Reshaping a nanobody against a cyanobacterial CheW-like protein

Our starting design is a nanobody of 121 residues: QVQLVESGGGLVQPGGSLRLSCAASGISYGENIMGWYRQAPGKQRELVARSLYSGSANYADSVKGRFTISRDNDKSTVYLQMNSLKPEDTAVYYCNIKYGPPGGFWADSSWGQGTQVTVSS

It sits against a CheW-like domain-containing protein from Cyanophyceae, possibly just one domain of it: MQVKSLTAYKFHSSQIVYLEYENARLYGEVIEFVESRQVCWVRPLILAVPAIGSDLLPLISLENLTLYDLRQGADLLLPACLFQEAIDSEVIPLLVELNNPETQLVSKADTHQQLRHFINQVWEAYKSEFQAS

Modelled complex:
Amino acid sequence: MQVKSLTAYKFHSSQIVYLEYENARLYGEVIEFVESRQVCWVRPLILAVPAIGSDLLPLISLENLTLYDLRQGADLLLPACLFQEAIDSEVIPLLVELNNPETQLVSKADTHQQLRHFINQVWEAYKSEFQAS
Amino acid sequence: QVQLVESGGGLVQPGGSLRLSCAASGISYGENIMGWYRQAPGKQRELVARSLYSGSANYADSVKGRFTISRDNDKSTVYLQMNSLKPEDTAVYYCNIKYGPPGGFWADSSWGQGTQVTVSS
């Protein structure tokens, strides 16, 4: 997350971004940066949560992450200032793991619950950014 | 509740043109993205064209250069001009709107009933 600047931050359609809070990361694809509201319209991809109180991504191995597949869920409109550009080397291994047919997927109900919990935590932490938008 | 009404489908010969329209009603405040999807028999529904709130458009590679999406925000209507139609464009075409409630961070989505496009000699 960048310090506020004189120039409005802008993301591009199809760009992969993430929002990090308490070592969990929400990855998504930018559908549109809505300049008038300073929000990103994001198609969510992955919620990556450290399985044990591990503090560092991407240094955490896949074994220590719980991955939630968000690709079939609803889009999100969140303040653009909360996002950062994602690095391909960080995202590609996660997508490969989600697409692995031997991977045990978390249920859709549990996935939705975890995403709602994550978003609520972010909202509580950054209320002023949501209301300004 | 958002409702979508599609029109303009039909039977056309290869190389022909059609113009689809989709009128939305009941839209709440906030930004919206309108688009067209299609589903051929036995296949999954796929994106054809999407009109972003800014007025920019996204297209599937298979229709780029032949199809044009446009919208009339005053009428909450989106159009799909389909030129140089091919038999592979035969499908049911569905209008979609995604929209965010004022002050919310979850987008809602609504679908039309679909309009048949058939490209055949």

Numbering runs sequentially along each chain, not by an antibody scheme. The binder's CDR2 loop lies against the target's strand at Ile31 and Glu32, while CDR1 reaches the target's Val34, Arg37 and Trp41. CDR3 hydrogen-bonds, backbone to backbone, with the target's Asp75 and Leu77, and lays aromatic rings against a neighbouring helix.

Every structure here is predicted, and every verdict on binding is computed from those structures rather than measured. Each candidate carries swaps in the binder and is compared with the reference, the best design so far.

Does swapping serine 54 to phenylalanine weaken binding? Yes, the prediction is that it does, greatly. This CDR2 serine hydrogen-bonds to the target's Glu32 through both backbone and side chain. With phenylalanine no reliable pose emerges, perhaps because a large ring crowds this polar spot.

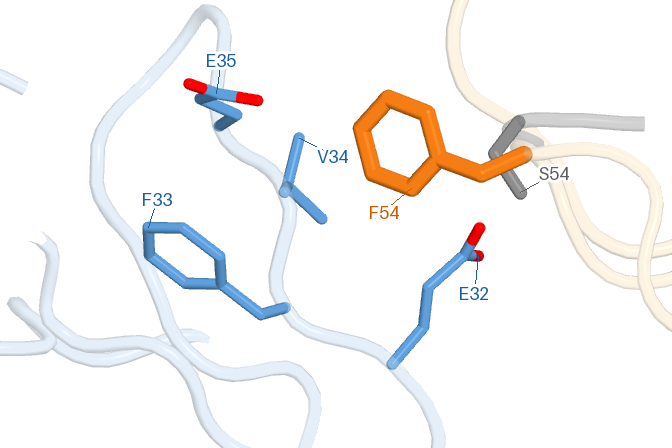
Serine 54 to phenylalanine near the target's Glu32 and Val34, with the old side chain gray, the new one orange and target residues blue. The close-ups each come from a single predicted structure, whose polar contacts are dashed; a bond that most other predictions lack is treated as absent in the text.

With leucine 52 changed to isoleucine, does the binder attach better? No, it is predicted to attach less well. Leu52 packs against the target's Glu32, while its isomer leaves the pose uncertain. Both are equally greasy, so the position of the branch probably matters.

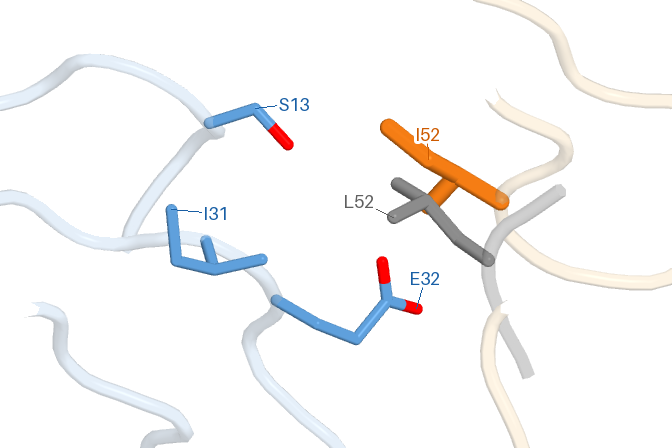
Leucine 52 to isoleucine, with the target's Ser13, Ile31 and Glu32.

Would leucine 52 to phenylalanine make binding worse or better? Much worse, as modelled. No dependable placement is found, which suggests that a flat ring cannot reproduce leucine's fit against the target's Glu32.

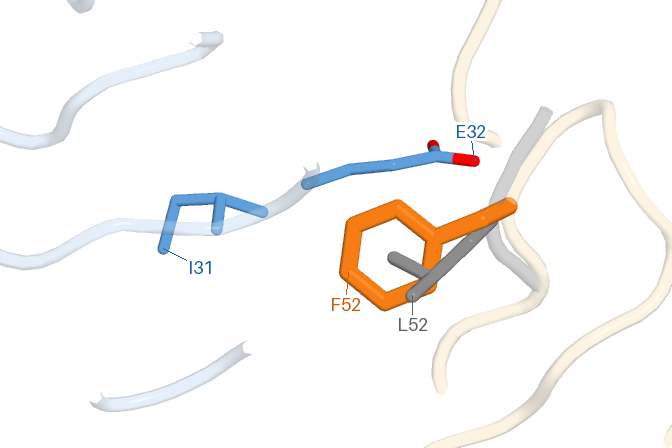
Leucine 52 to phenylalanine, laid onto the earlier pose beside the target's Ile31 and Glu32.

Do leucine 52 to arginine, phenylalanine 105 to leucine and alanine 107 to serine together weaken binding? Yes, sharply, in the prediction. Besides Leu52, these swaps alter CDR3, where Phe105 rests on the target's Leu78, Ile119, Trp123 and Phe130, and Ala107 on its Trp41 and Asp75. The pose becomes uncertain, and we cannot single out a cause.

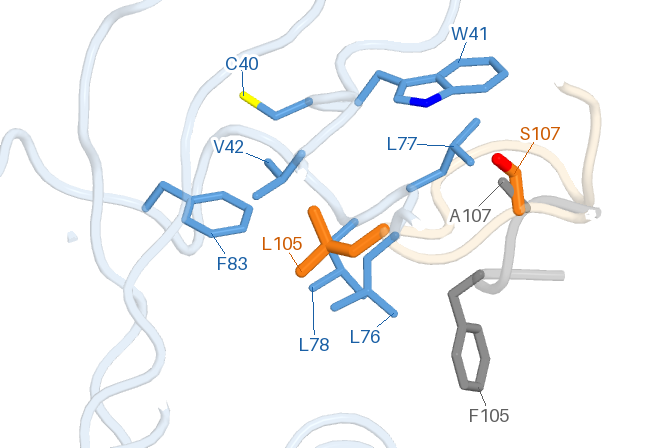
Phenylalanine 105 to leucine and alanine 107 to serine, laid onto the earlier pose near the target's Trp41, Leu77 and Leu78.

After tyrosine 99 to tryptophan, does the binder attach better? Yes, it is predicted to. Either ring only grazes the target's Trp41, so direct contact explains little. Elsewhere, the binder's Glu31 and Asn58 gain hydrogen bonds to the target's Ser36 and Ser13 respectively, so the effect may be indirect. This candidate becomes the reference.

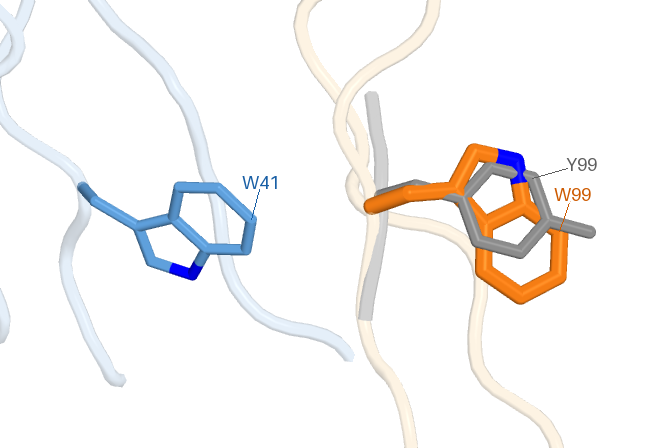
Tyrosine 99 to tryptophan beside the target's Trp41.

Would glutamate 31 to tyrosine, phenylalanine 105 to tyrosine and alanine 107 to valine make matters worse or better? Worse, by computation. Tyr31 spreads onto the target's Val39, Trp41 and Leu77 but loses the bond to Ser36. Tyr105 trades the target's Trp123 and Phe130 for a hydrogen bond to Asn120, and Val107 adds Leu76. Meanwhile the binder's Asn58 loses its hydrogen bond and Lys98 its salt bridge to the target's Asp75, which may outweigh the new packing.

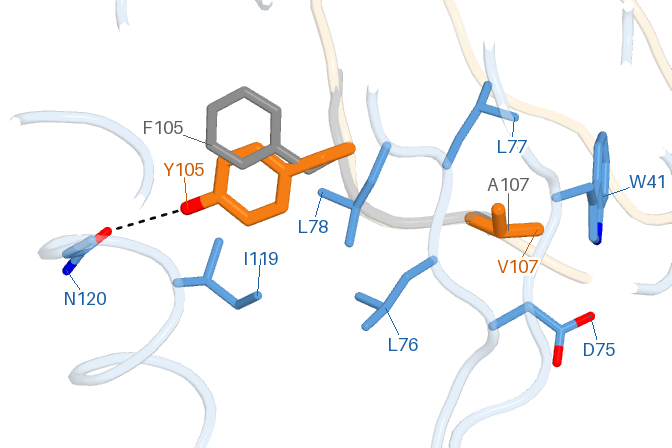
Phenylalanine 105 to tyrosine and alanine 107 to valine, with the target's Trp41, Asp75, Leu77 and Asn120.

Does leucine 52 to asparagine weaken binding? Yes, predicted binding falls steeply. Asparagine hydrogen-bonds to the target's Ser13 and Ile31 backbone, but the pose shifts. The binder's Glu31 and Arg50 lose packing, and Ser54 loses its side-chain bond to the target's Glu32. Leucine's shape and nonpolar surface seem to keep the loop seated.

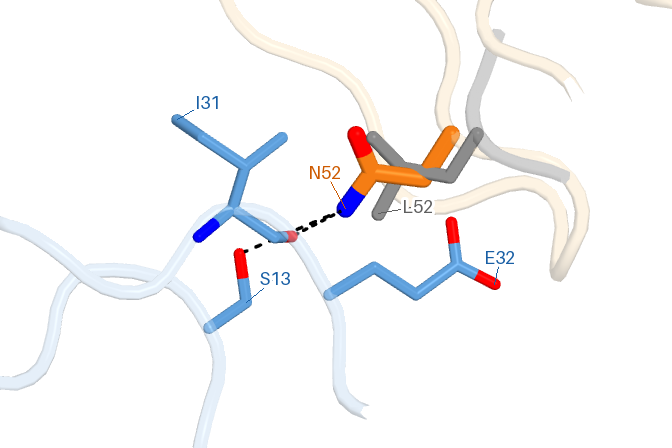
Leucine 52 to asparagine among the target's Ser13, Ile31 and Glu32.

Given arginine 50 to tyrosine, tyrosine 53 to asparagine and glycine 103 to glutamine, does the binder attach better? No, far less well in the model. In the reference, Arg50 leans on the target's Ile31, Tyr53's backbone bonds to Glu32, and Gly103 brushes Arg37. The candidate has no trustworthy pose, and any of the swaps could be responsible.

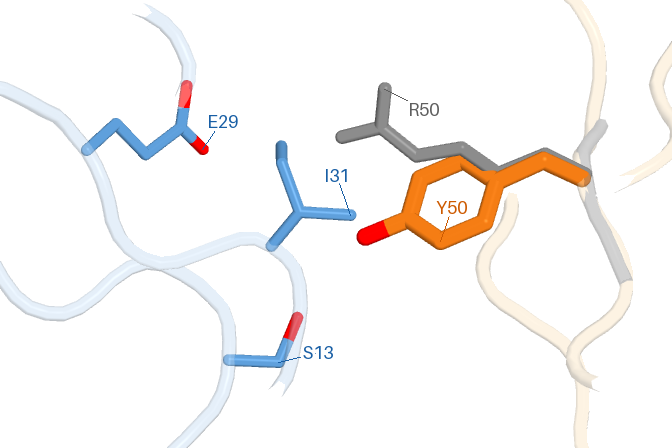
Arginine 50 to tyrosine, laid onto the earlier pose near the target's Ser13, Glu29 and Ile31.

Would glutamate 31 to tyrosine, serine 54 to threonine and phenylalanine 105 to tyrosine be worse or better? Much worse, we predict, with no settled pose. Both tyrosines appeared earlier in a candidate that did hold a pose. That casts suspicion on threonine's extra methyl near the target's Glu32, though it does not isolate it.

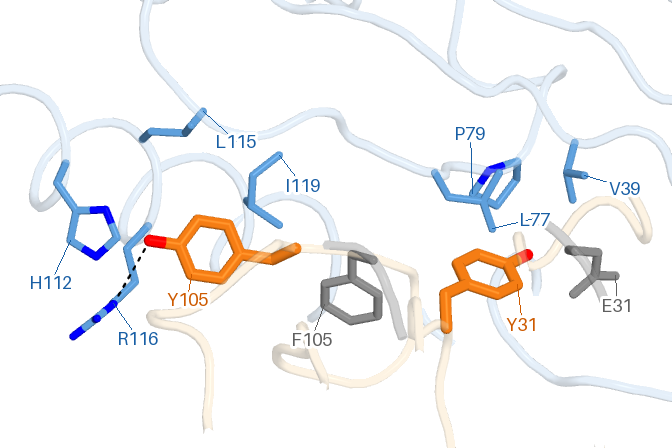
Phenylalanine 105 to tyrosine and glutamate 31 to tyrosine, with the target's Val39, Leu77, Arg116 and Ile119.

Does tyrosine 53 to threonine weaken binding? No, it is predicted to strengthen it. Tyrosine offers the target's Glu32 only a backbone bond. Threonine keeps that, adds one from its hydroxyl, and packs against the target's Glu32 and Trp41. This closer fit apparently outweighs the loss of Ser54's side-chain bond and of packing by the binder's Glu31. The swap joins the reference.

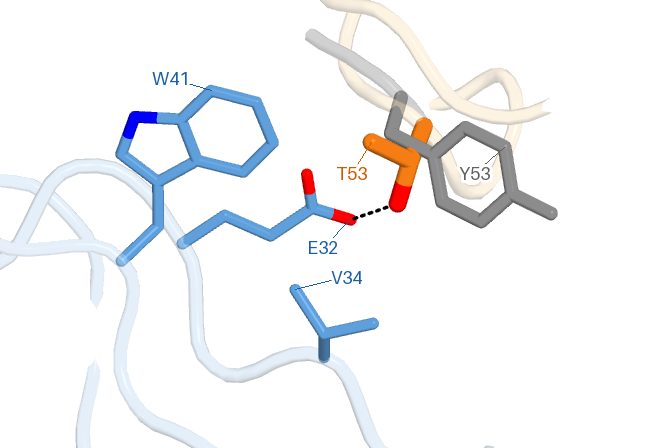
Tyrosine 53 to threonine, with the target's Glu32, Val34 and Trp41.

With arginine 50 changed to phenylalanine, does the binder attach better? No, it is expected to attach far less well, and its placement is unclear. Arginine's long, flexible side chain packs on the target's Ile31, and a rigid ring seems a poor substitute, even against a hydrophobic partner.

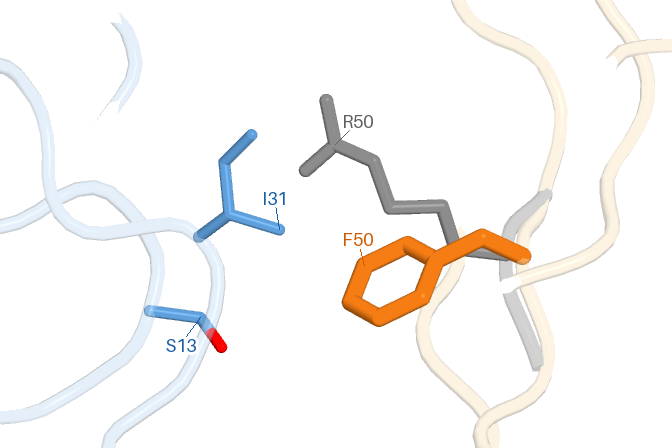
Arginine 50 to phenylalanine, laid onto the earlier pose beside the target's Ser13 and Ile31.

Would asparagine 58 to phenylalanine, proline 102 to threonine and phenylalanine 105 to tyrosine make binding worse or better? Better, as computed. Phe58 replaces a hydrogen bond with packing on the target's Ser13 and Ser14. Thr102 makes no lasting contact, where proline skimmed the target's Arg37. Tyr105 keeps the target's Leu77, Leu78 and Ile119 but leaves Trp123 and Phe130, while the binder's Trp106 gains Ala74 and His112. The swaps share the credit, and all enter the reference.

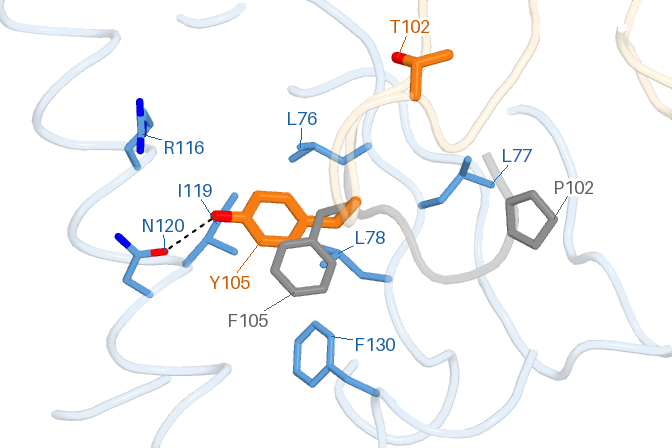
Phenylalanine 105 to tyrosine and proline 102 to threonine, with the target's Leu77, Leu78 and Ile119.

Does glycine 30 to aspartate weaken binding? Yes, heavily, in the prediction, which finds no convincing pose. Contacts do not explain this, since the glycine has no steady partner on the target. CDR1 may need its flexibility, or may tolerate the charge poorly.

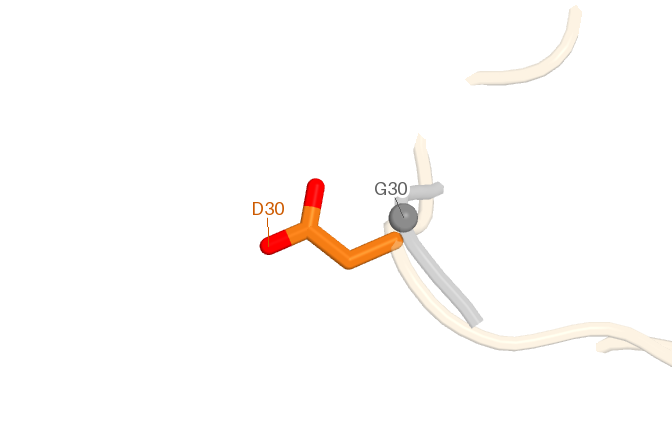
Glycine 30 to aspartate, laid onto the earlier pose, with no target residue close enough to draw.

After arginine 50 to lysine, serine 54 to alanine and tyrosine 105 to phenylalanine, does the binder attach better? No, it is modelled as attaching far less well. Phe105 regains the target's Trp123 and Phe130, and Ala54 keeps the backbone bond to Glu32, but Lys50 loses hold of Ile31. That loss is a plausible cause, though it is not tested alone.

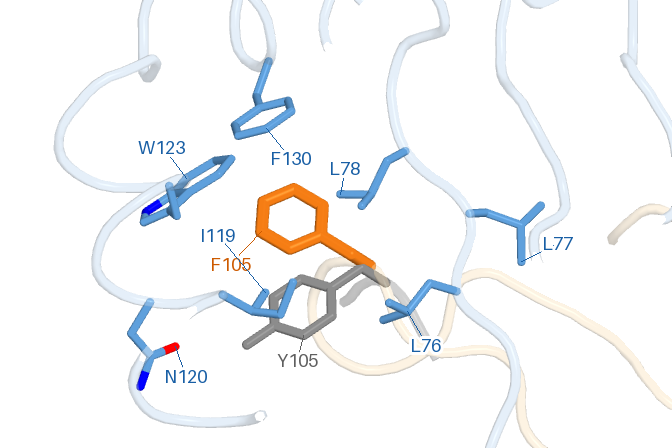
Tyrosine 105 to phenylalanine, with the target's Leu78, Ile119, Trp123 and Phe130.

Would phenylalanine 58 to glutamine, glycine 100 to histidine and alanine 107 to isoleucine be worse or better? Worse, the prediction says. Gln58 trades packing for hydrogen bonds to the target's Ser13 and Ile31 backbone. His100 and Ile107 both press on the target's Leu77. The binder's Lys98 loses its salt bridge, and Trp106 exchanges the target's Ala74 and His112 for Arg116, hinting that added bulk displaces CDR3.

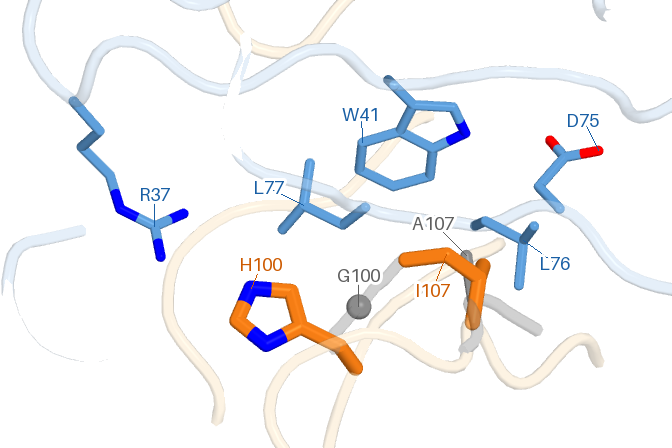
Alanine 107 to isoleucine and glycine 100 to histidine, with the target's Trp41, Asp75 and Leu77.

Does glutamate 31 to leucine weaken binding? No, predicted binding looks unaffected. The glutamate by now only grazes the target's Arg37, whereas leucine packs on Val34, Arg37 and Trp41. The extra contact brings no clear benefit, and the reference stays.

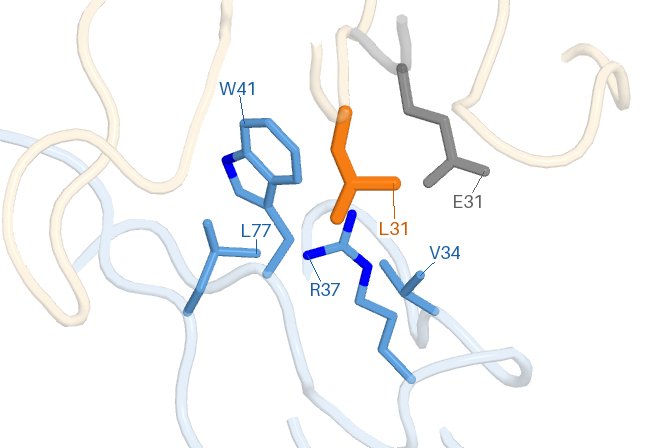
Glutamate 31 to leucine, with the target's Val34, Arg37 and Trp41.

With only alanine 107 changed to isoleucine, does the binder attach better? No, less well, as modelled. Isoleucine keeps alanine's contacts and adds the target's Leu76 and Leu77, while the binder's Trp106 picks up Arg116. No lost contact explains the drop, but a branched side chain may strain the backbone pairing with the target's Asp75.

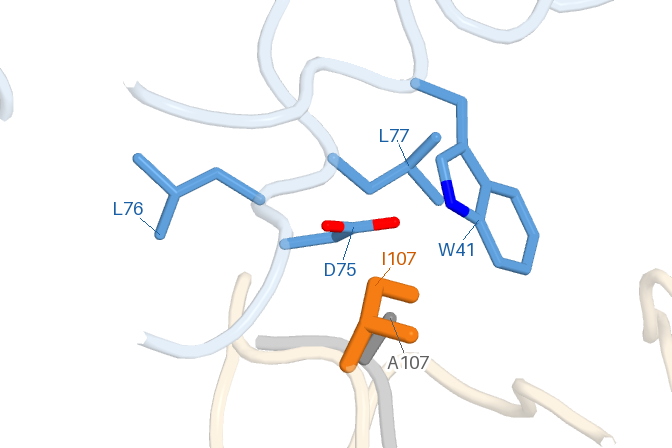
Alanine 107 to isoleucine, with the target's Trp41, Asp75, Leu76 and Leu77.

Would tryptophan 106 to glutamate make binding worse or better? Neither, by prediction. Glutamate gives up the target's Leu76 and Leu115, keeps Ala74 and hydrogen-bonds to His112, while the binder's Tyr105 takes over packing on Leu76. These changes seem to balance, and the reference keeps tryptophan.

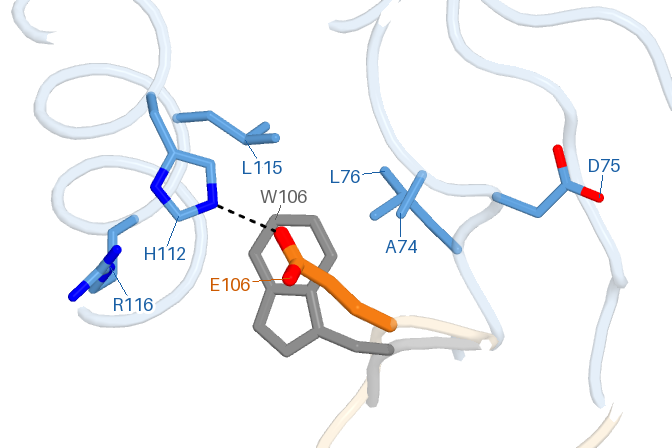
Tryptophan 106 to glutamate, with the target's Ala74, Leu76, His112 and Leu115.

The best design overall therefore carries Thr53, Phe58, Trp99, Thr102 and Tyr105. Its interface is confidently modelled, and its predicted binding is far better than that of the starting design.

Its sequence is: QVQLVESGGGLVQPGGSLRLSCAASGISYGENIMGWYRQAPGKQRELVARSLTSGSAFYADSVKGRFTISRDNDKSTVYLQMNSLKPEDTAVYYCNIKWGPTGGYWADSSWGQGTQVTVSS

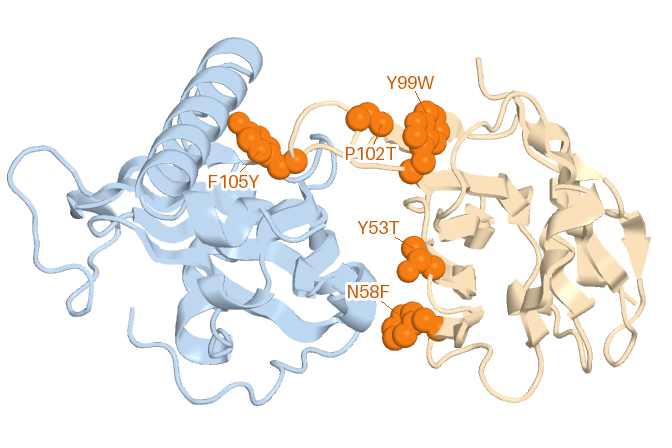
The whole final complex, with the target pale blue, the binder pale orange and side chains that differ from the start as orange spheres.

So what does this target want? Along its Ile31 and Glu32, the predictions favor a closely fitted CDR2: long arginine at 50, leucine at 52, threonine's compact hydroxyl-bearing side chain at 53 and small serine at 54. Phenylalanine at 58 covers the target's Ser13 and Ser14, though its benefit is seen only alongside other swaps.

In CDR3, the predictions favor an aromatic ring at 105 over the target's Leu78 and Ile119, and small alanine at 107, with both backbones paired to the target's strand. The best design also keeps Lys98 bridged to the target's Asp75, and tryptophan at 99 seems to help indirectly. Binder positions 31 and 106 allow some latitude.

The predictions argue against rings at 50, 52 or 54, a polar replacement for Leu52, aspartate in place of Gly30, and branched bulk at 107. On this surface, touching more of the target does not by itself improve predicted binding.